# Fitting a nanobody to a nuclear transport factor 2 family protein

A surface that mixes charged and greasy groups poses a chemical problem: a binder must cover the hydrocarbon without stranding the charges. This site, on a bacterial nuclear transport factor 2 family protein, combines a loop with exposed backbone, a helical face and an aromatic patch on the strands.

Target: MSDPRFNEVAAVLQEYFDGLCHSDTQRLRRVLHPQAVYACATAEPAVILRMEEYFPIVDQRPSPASRGETVQERILSIEFAGPVTALAKVECAILPRHFTDLLTLIRVDGRWQIIAKVFHYELAP

Starting nanobody: EVQLVESGGGLVQTGDSLRLSCAASGSTLTGGIFAWFRQAPGKQRELVARVLASGSTKYADFAKVRFTISRDTAKQTVYLQMSSLRPEDTAVYYCAVRYDFDSYWGQGTQVTVSS

Folding the sequences together gives this model.
């Protein structure tokens, strides 16, 4: 591994997973850009939120960790478009739902942050 | 258990106005996204309007001049004010809310617009 950008983005994604697993918006605020878009069209009505609308929902949710859920997170791919733009595809779970997240990241002022969180979910078999 | 109850439908004439109401009960839905959908006979259900917790709204093209969605957070109630009604607006109107990953739907209220 010789590309420091890959390790930097992977670290951001791990913090993102930890934030979701613990329903911890302090962690999520460190990796989600304040102007990031949250979007899901898996069910109607479709949801498109700004962070100030999304974080209260996370705060009200019982965390996967508090329910004793097994961690089910994977980084499927990280692709770069030049030095400051990345696209990550990841999987995670908040049971009974399994998520595939398409995360767009930008690097500004030395920090990689998620600028778009767009996802699909399925119910566990 | 979240329950949505629509009211305010009925038979009206072309050019009339009608106000639909949707009362939510059973849980706190402060962060929820409320929407009105409609379904005419033989057609797919379609979005009429939605309102976010922030108050931000979106309308289908057919609705954006003639219809207004609003919400009263204290009453957990969402309204659809419909004006200049046309026979093409005849449909069952459904209220829906999306909160976190769950969607809840009302039973629908019939709106019939006669010539």
């Amino acid at each position: 591994m010789s590309d420091p950008r890959f390790n930097e983005v992977a670290a951001v994604l791990q913090e993102y997973f930890d934030g979701l697993c613990h329903s911890d918006t302090q962690r999520l605020r460190r990796v989600l850009h304040p102007q990031a878009v949250y979007a899901c069209a898996t069910a109607e009505p479709a949801v498109i939120l700004r962070m100030e609308e999304y974080f209260p929902i996370v705060d009200q949710r019982p965390s996967p960790a508090s329910r004793g859920e097994t961690v089910q997170e994977r980084i499927l791919s990280i692709e770069f478009a030049g030095p400051v733009t990345a696209l990550a595809k990841v999987e995670c779970a908040i049971l009974p739902r399994h998520f595939t997240d398409l995360l767009t990241l930008i690097r500004v002022d030395g920090r990689w942050q998620i600028i778009a969180k767009v996802f699909h979910y399925e119910l566990a078999p | 258990e979240v329950q949505l109850v629509e009211s305010g439908g009925g038979l009206v004439q072309t050019g009339d106005s009608l106000r639909l109401s949707c009362a939510a009960s059973g849980s706190t839905l402060t962060g929820g996204i409320f929407a009105w959908f409609r379904q005419a006979p033989g057609k797919q259900r379609e979005l009429v309007a939605r309102v976010l917790a922030s108050g931000s709204t979106k309308y289908a093209d057919f609705a954006k001049v003639r219809f207004t969605i609003s919400r009263d957070t204290a009453k957990q109630t969402v309204y659809l004010q419909m004006s200049s009604l046309r026979p093409e607006d005849t449909a069952v109107y459904y209220c829906a809310v999306r909160y976190d990953f769950d969607s809840y739907w009302g039973q629908g209220t019939q709106v019939t617009v006669s010539s």

Numbering runs sequentially along each chain rather than following an antibody scheme. Nothing here is assayed: structures and binding effects are all computed. Each step mutates the reference, the best design so far.

## 1. Position 103

We begin with glycine in place of CDR3's Ser103, which hydrogen-bonds to the backbone of target Glu44. Following this mutation, the nanobody is predicted to bind more weakly. No reliable pose emerges, but losing the hydroxyl and loosening the loop are plausible costs.

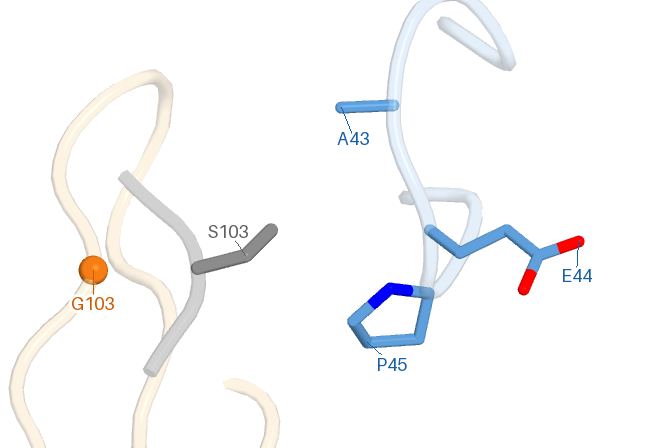
Glycine in place of Ser103 near target Glu44, with the old side chain gray, the new residue orange and target residues blue. Here and below, any dashes link polar atoms that lie close in one sampled model; the discussion ignores those that don't recur across predictions.

## 2. Positions 98 and 103

Serine in place of CDR3's Arg98 accompanies phenylalanine in place of Ser103. The arginine hydrogen-bonds to the target backbone at Ala43 and Pro45 and packs against both and Val47. Predicted engagement likely fades. The pose is uncertain; either mutation could weaken the hold on this loop.

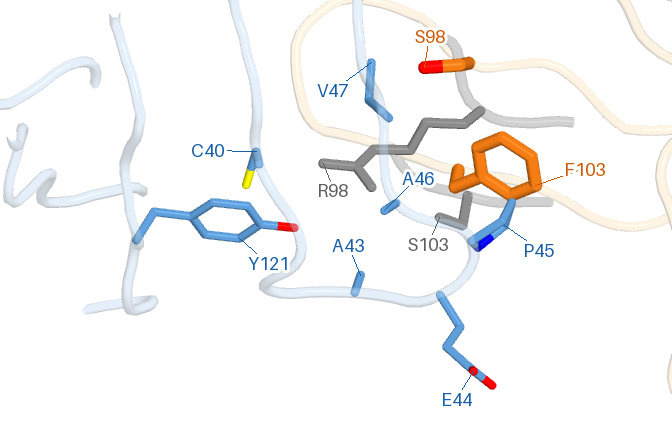
Serine in place of Arg98 and phenylalanine in place of Ser103, along target Ala43 to Val47.

## 3. Position 100

Next comes tyrosine in place of CDR3's Asp100, which touches target Ile57 and forms a salt bridge with target Arg61. In the model, this hinders binding. There is no dependable pose, though losing the charge pair is a reasonable explanation.

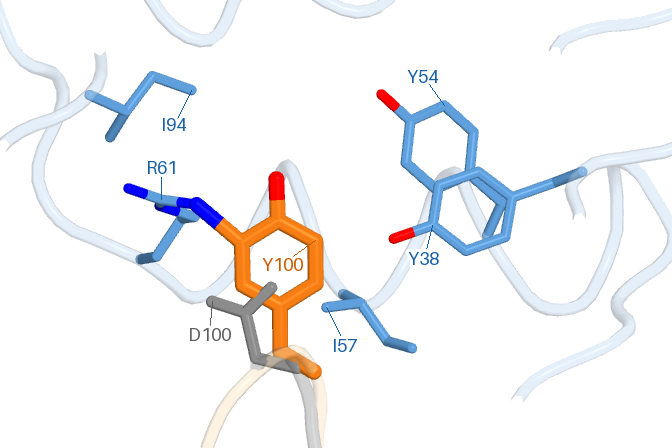
Tyrosine in place of Asp100, near target Ile57 and Arg61.

## 4. Positions 98 and 101

Take histidine in place of Arg98 with leucine in place of Phe101. This CDR3 ring rests against the target's Arg61, Ile94, Arg97, Phe99, Phe119 and Tyr121. The computed verdict: probably a worse binder. Leucine may fill the aromatic patch poorly, but the pose is unresolved and histidine could be responsible.

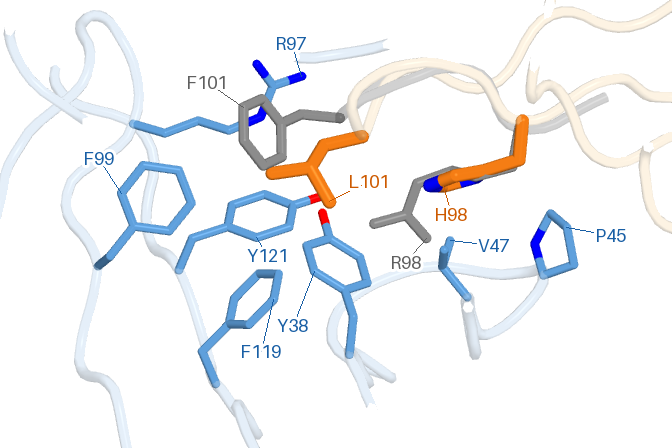
Histidine in place of Arg98 and leucine in place of Phe101, with target Pro45, Phe119 and Tyr121.

## 5. Positions 52 and 101

Phenylalanine in place of CDR2's Leu52, which grazes target Ile48 and Glu53, joins threonine in place of Phe101 at the aromatic patch. Following these mutations, predicted binding is weaker. No convincing pose forms. Losing the ring at 101 is again a suspect, though not tested alone.

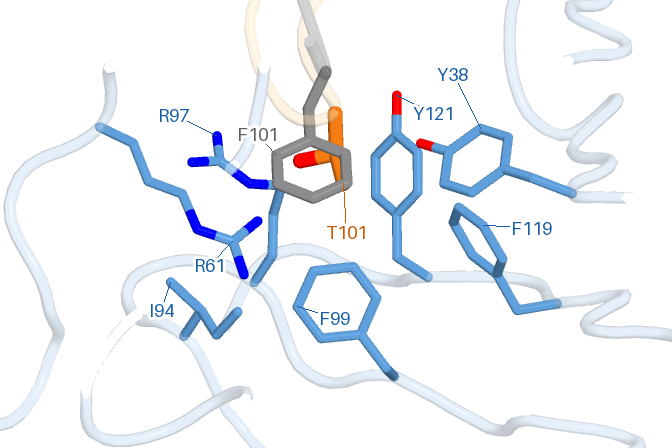
Threonine in place of Phe101, near target Phe99, Phe119 and Tyr121.

## 6. Position 33

Now consider leucine in place of CDR1's Ile33, which lies against target Val47 and Leu49. Modelled engagement likely intensifies, and this variant becomes the reference. Leucine packs against target Pro45 instead. Since the two are isomers, shape presumably matters more here than greasiness.

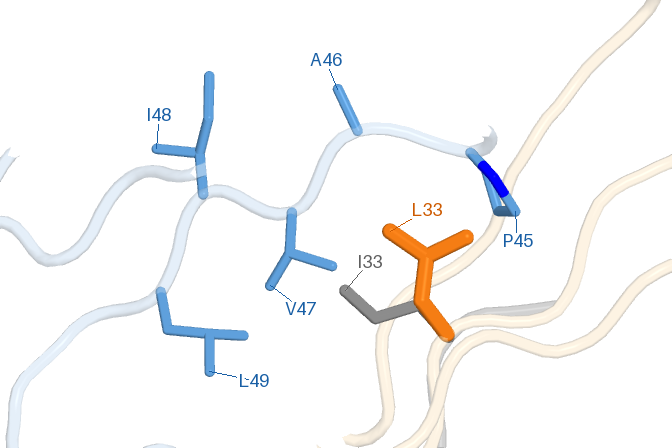
Leucine in place of Ile33, beside target Pro45, Val47 and Leu49.

## 7. Positions 33 and 52

Threonine goes in place of both Leu33, which contacts target Pro45, and Leu52, which skims target Ile48, Leu49 and Glu53. The pair is predicted to help binding greatly and is carried forward.

Thr33 meets target Val47, Thr52 hydrogen-bonds to target Glu53, and the binder's Ala96 now reaches target Pro45. A hydroxyl plausibly suits that carboxylate better than hydrocarbon does, although the credit cannot be divided.

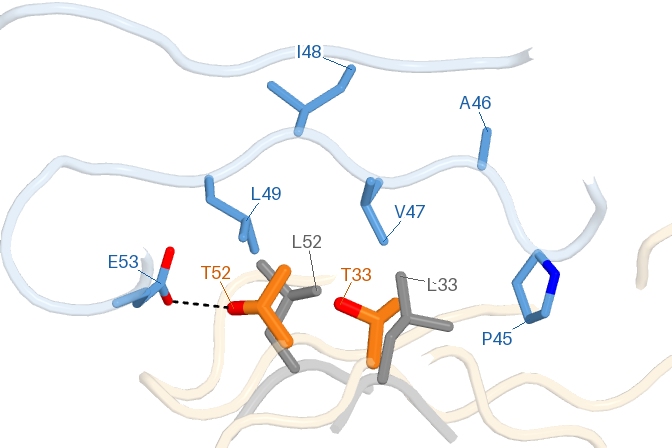
Threonine in place of Leu33 and Leu52, near target Val47 and Glu53.

## 8. Positions 54 and 103

Arginine in place of CDR2's Ser54 comes with phenylalanine in place of Ser103. These serines hydrogen-bond to target Glu53 and the target's Glu44 backbone, respectively. The prediction: probably a worse binder.

Arg54 packs against target Ile48 but approaches target Arg50, possibly causing repulsion, while Phe103 finds no lasting partner. The nanobody shifts, gaining hydrogen bonds to target Gln60, while its Ala35 and Phe37 leave the target loop.

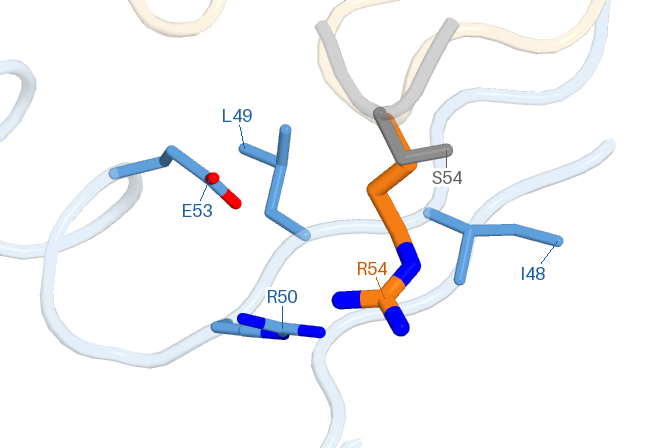
Arginine in place of Ser54 near target Ile48, Arg50 and Glu53, with the old binder overlaid on the new pose.

## 9. Position 35

Here we have valine in place of CDR1's Ala35, which sits against target Pro45. Following this mutation, the nanobody is expected to bind far more weakly.

Valine still touches the proline, but binder Phe37 loses target Glu44, and binder Phe101 loses its backbone hydrogen bond to target Tyr121. The extra bulk probably props the surfaces apart.

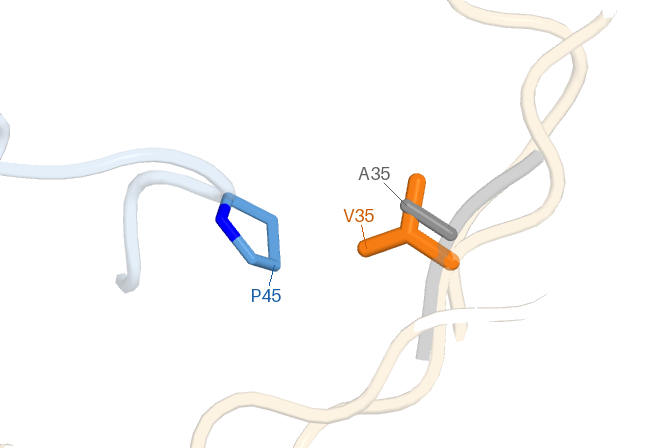
Valine in place of Ala35, beside target Pro45.

## 10. Positions 54 and 101

Arginine in place of Ser54, a partner of target Glu53, is paired with tyrosine in place of Phe101 in the aromatic patch. Engagement likely fades in the model.

Arg54 packs against target Glu52 and Glu53, but only its backbone hydrogen-bonds to Glu53. Tyr101 gains a hydrogen bond to target Arg61 and leaves target Ile94. The salt bridge from binder Arg45 to target Glu44 also disappears. These losses may outweigh the gains.

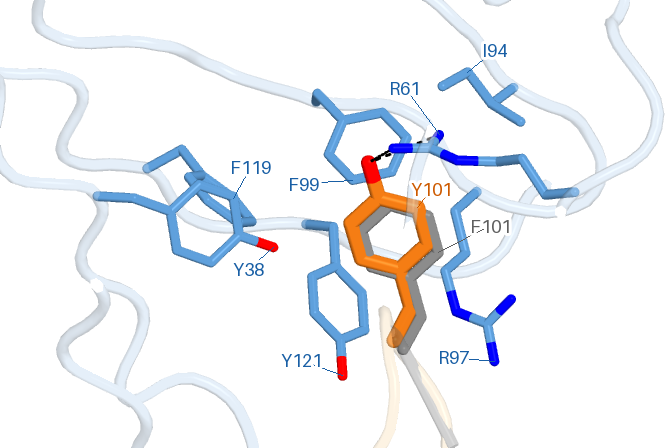
Tyrosine in place of Phe101, near target Arg61, Ile94 and Tyr121.

## 11. Positions 31 and 58

Phenylalanine in place of CDR1's Gly31, which brushes target Ile57, accompanies tyrosine in place of CDR2's Lys58, which has no stable target contact. The combination helps predicted binding and becomes the reference.

Phe31 lies against target Pro56 and Gln60, while Tyr58 stays out of contact. Covering the helical face is the likelier explanation, though neither mutation is isolated.

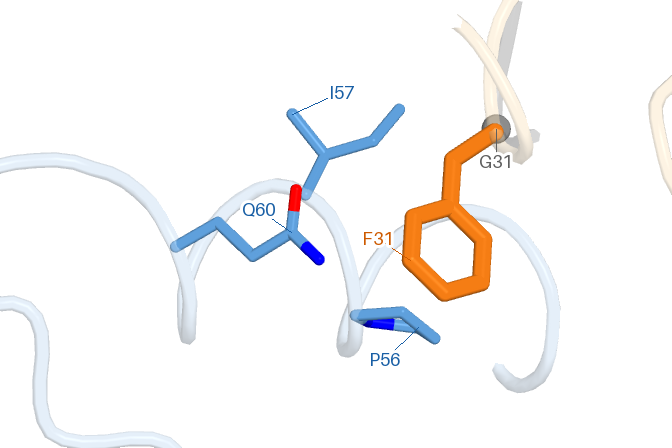
Phenylalanine in place of Gly31, near target Pro56, Ile57 and Gln60.

## 12. Positions 31 and 98

Tryptophan in place of Phe31, on target Pro56 and Gln60, joins asparagine in place of Arg98, which holds the target loop and now also hydrogen-bonds to target Tyr121. The computed verdict: probably a better binder. Both mutations stay.

Trp31 spans target Glu53, Pro56 and Ile57. Asn98 keeps the hydrogen bond to target Pro45's backbone and packs against Pro45 and Val47, relinquishing Ala43 and Tyr121. Binder Ser54 and Phe101 gain backbone hydrogen bonds, while some packing elsewhere lapses. The broader ring may fit the helix better while the amide preserves enough of arginine's role.

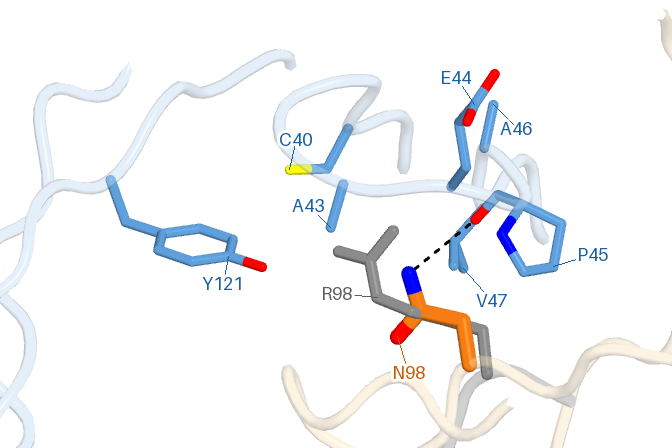
Asparagine in place of Arg98, near target Ala43, Pro45, Val47 and Tyr121.

## 13. Position 96

Consider phenylalanine in place of CDR3's Ala96, now only just touching target Pro45. Following this mutation, modelled binding is much weaker.

The ring reaches the proline, but binder Ala35 loses it, and binder Trp31 leaves target Glu53 and Ile57. As with valine at 35, bulk here appears to displace other contacts.

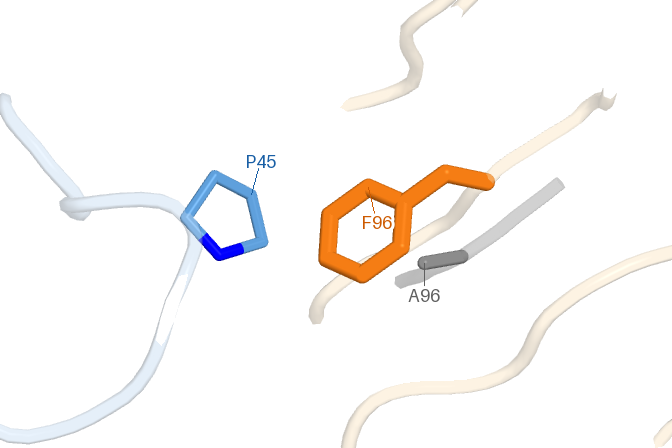
Phenylalanine in place of Ala96, beside target Pro45.

## 14. Positions 35 and 54

Leucine in place of Ala35, against target Pro45, comes with proline in place of Ser54, which now hydrogen-bonds to target Arg50 and Glu53. Predicted engagement likely fades sharply.

Leu35 still meets the target's proline, but Pro54, lacking both a hydroxyl and a backbone NH, merely packs against target Glu53. Despite small gains elsewhere, binder Trp31 and Phe37 lose contacts. Crowding and lost hydrogen bonds may both contribute.

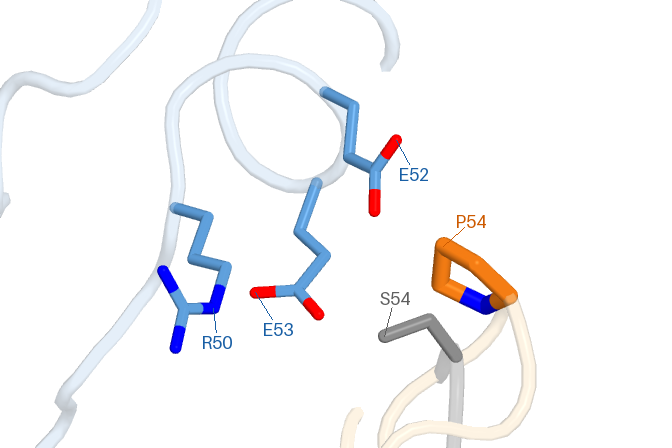
Proline in place of Ser54, near target Arg50 and Glu53.

## 15. Positions 50 and 103

Serine in place of the binder's CDR2 Arg50, which grazes target Ala46 and Ile48, accompanies aspartate in place of Ser103, at target Glu44. Together they are predicted to hinder binding.

Ser50 makes no persistent contact. Asp103 keeps the backbone hydrogen bond but sits against the target's glutamate, possibly an unfavorable meeting of acids. Binder Asn98 also loses its hydrogen bond to target Pro45.

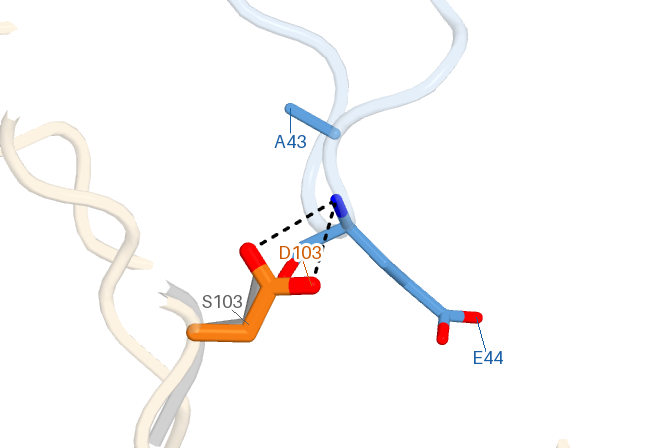
Aspartate in place of Ser103, beside target Ala43 and Glu44.

## 16. Positions 33 and 54

Lysine in place of Thr33, now lightly touching target Pro45, Ala46, Val47 and Leu49, joins arginine in place of Ser54, the partner of target Arg50 and Glu53. The prediction: probably a far worse binder. No trustworthy pose emerges, but long cations may fit poorly beside hydrophobic residues and the target's arginine.

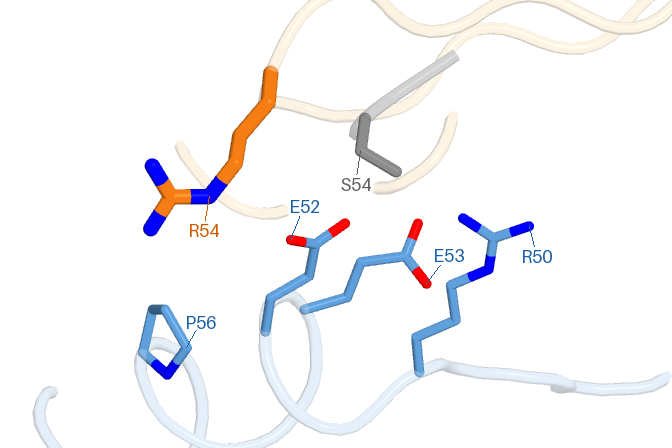
Arginine in place of Ser54, near target Arg50, Glu52 and Glu53.

## What the target asks of a binder

The best design comes from step 12. It has a confidently modelled interface and is predicted to bind far better than the start, carrying Trp31, Thr33, Thr52, Tyr58 and Asn98.

Its sequence: EVQLVESGGGLVQTGDSLRLSCAASGSTLTWGTFAWFRQAPGKQRELVARVTASGSTYYADFAKVRFTISRDTAKQTVYLQMSSLRPEDTAVYYCAVNYDFDSYWGQGTQVTVSS

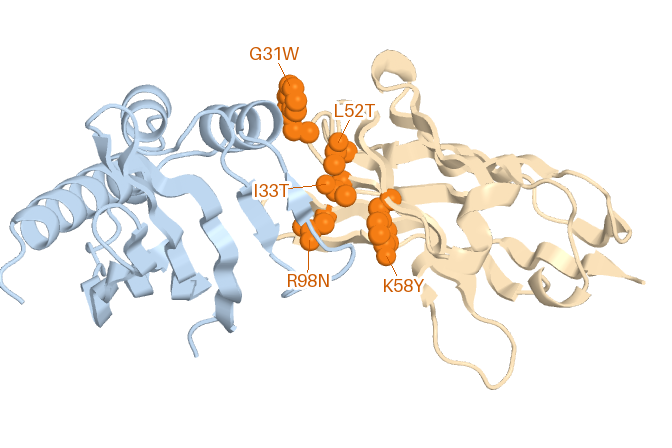
The final complex, with the target pale blue, the binder pale orange and side chains that differ from the start as orange spheres.

On the helical face, the predictions favor a broad ring at binder position 31, over target Pro56 and Ile57, and small hydroxyl side chains at 52 and 54, beside target Glu53. In CDR3, they favor keeping Phe101 in the aromatic patch, with Asp100 and Asp102 pairing with target Arg61 and Arg97.

Around target Glu44 and Pro45, they favor alanines at binder positions 35 and 96, with Asn98 and Ser103 hydrogen-bonding to the target backbone. The binder's framework Phe37, Arg45 and Trp105 complete this contact.

Above all, the predictions discourage added bulk against target Pro45. They also discourage glycine at binder position 103 and tyrosine at 100. Evidence against long cations at 33 and 54, or replacing Phe101, is less direct because it comes only from paired mutations.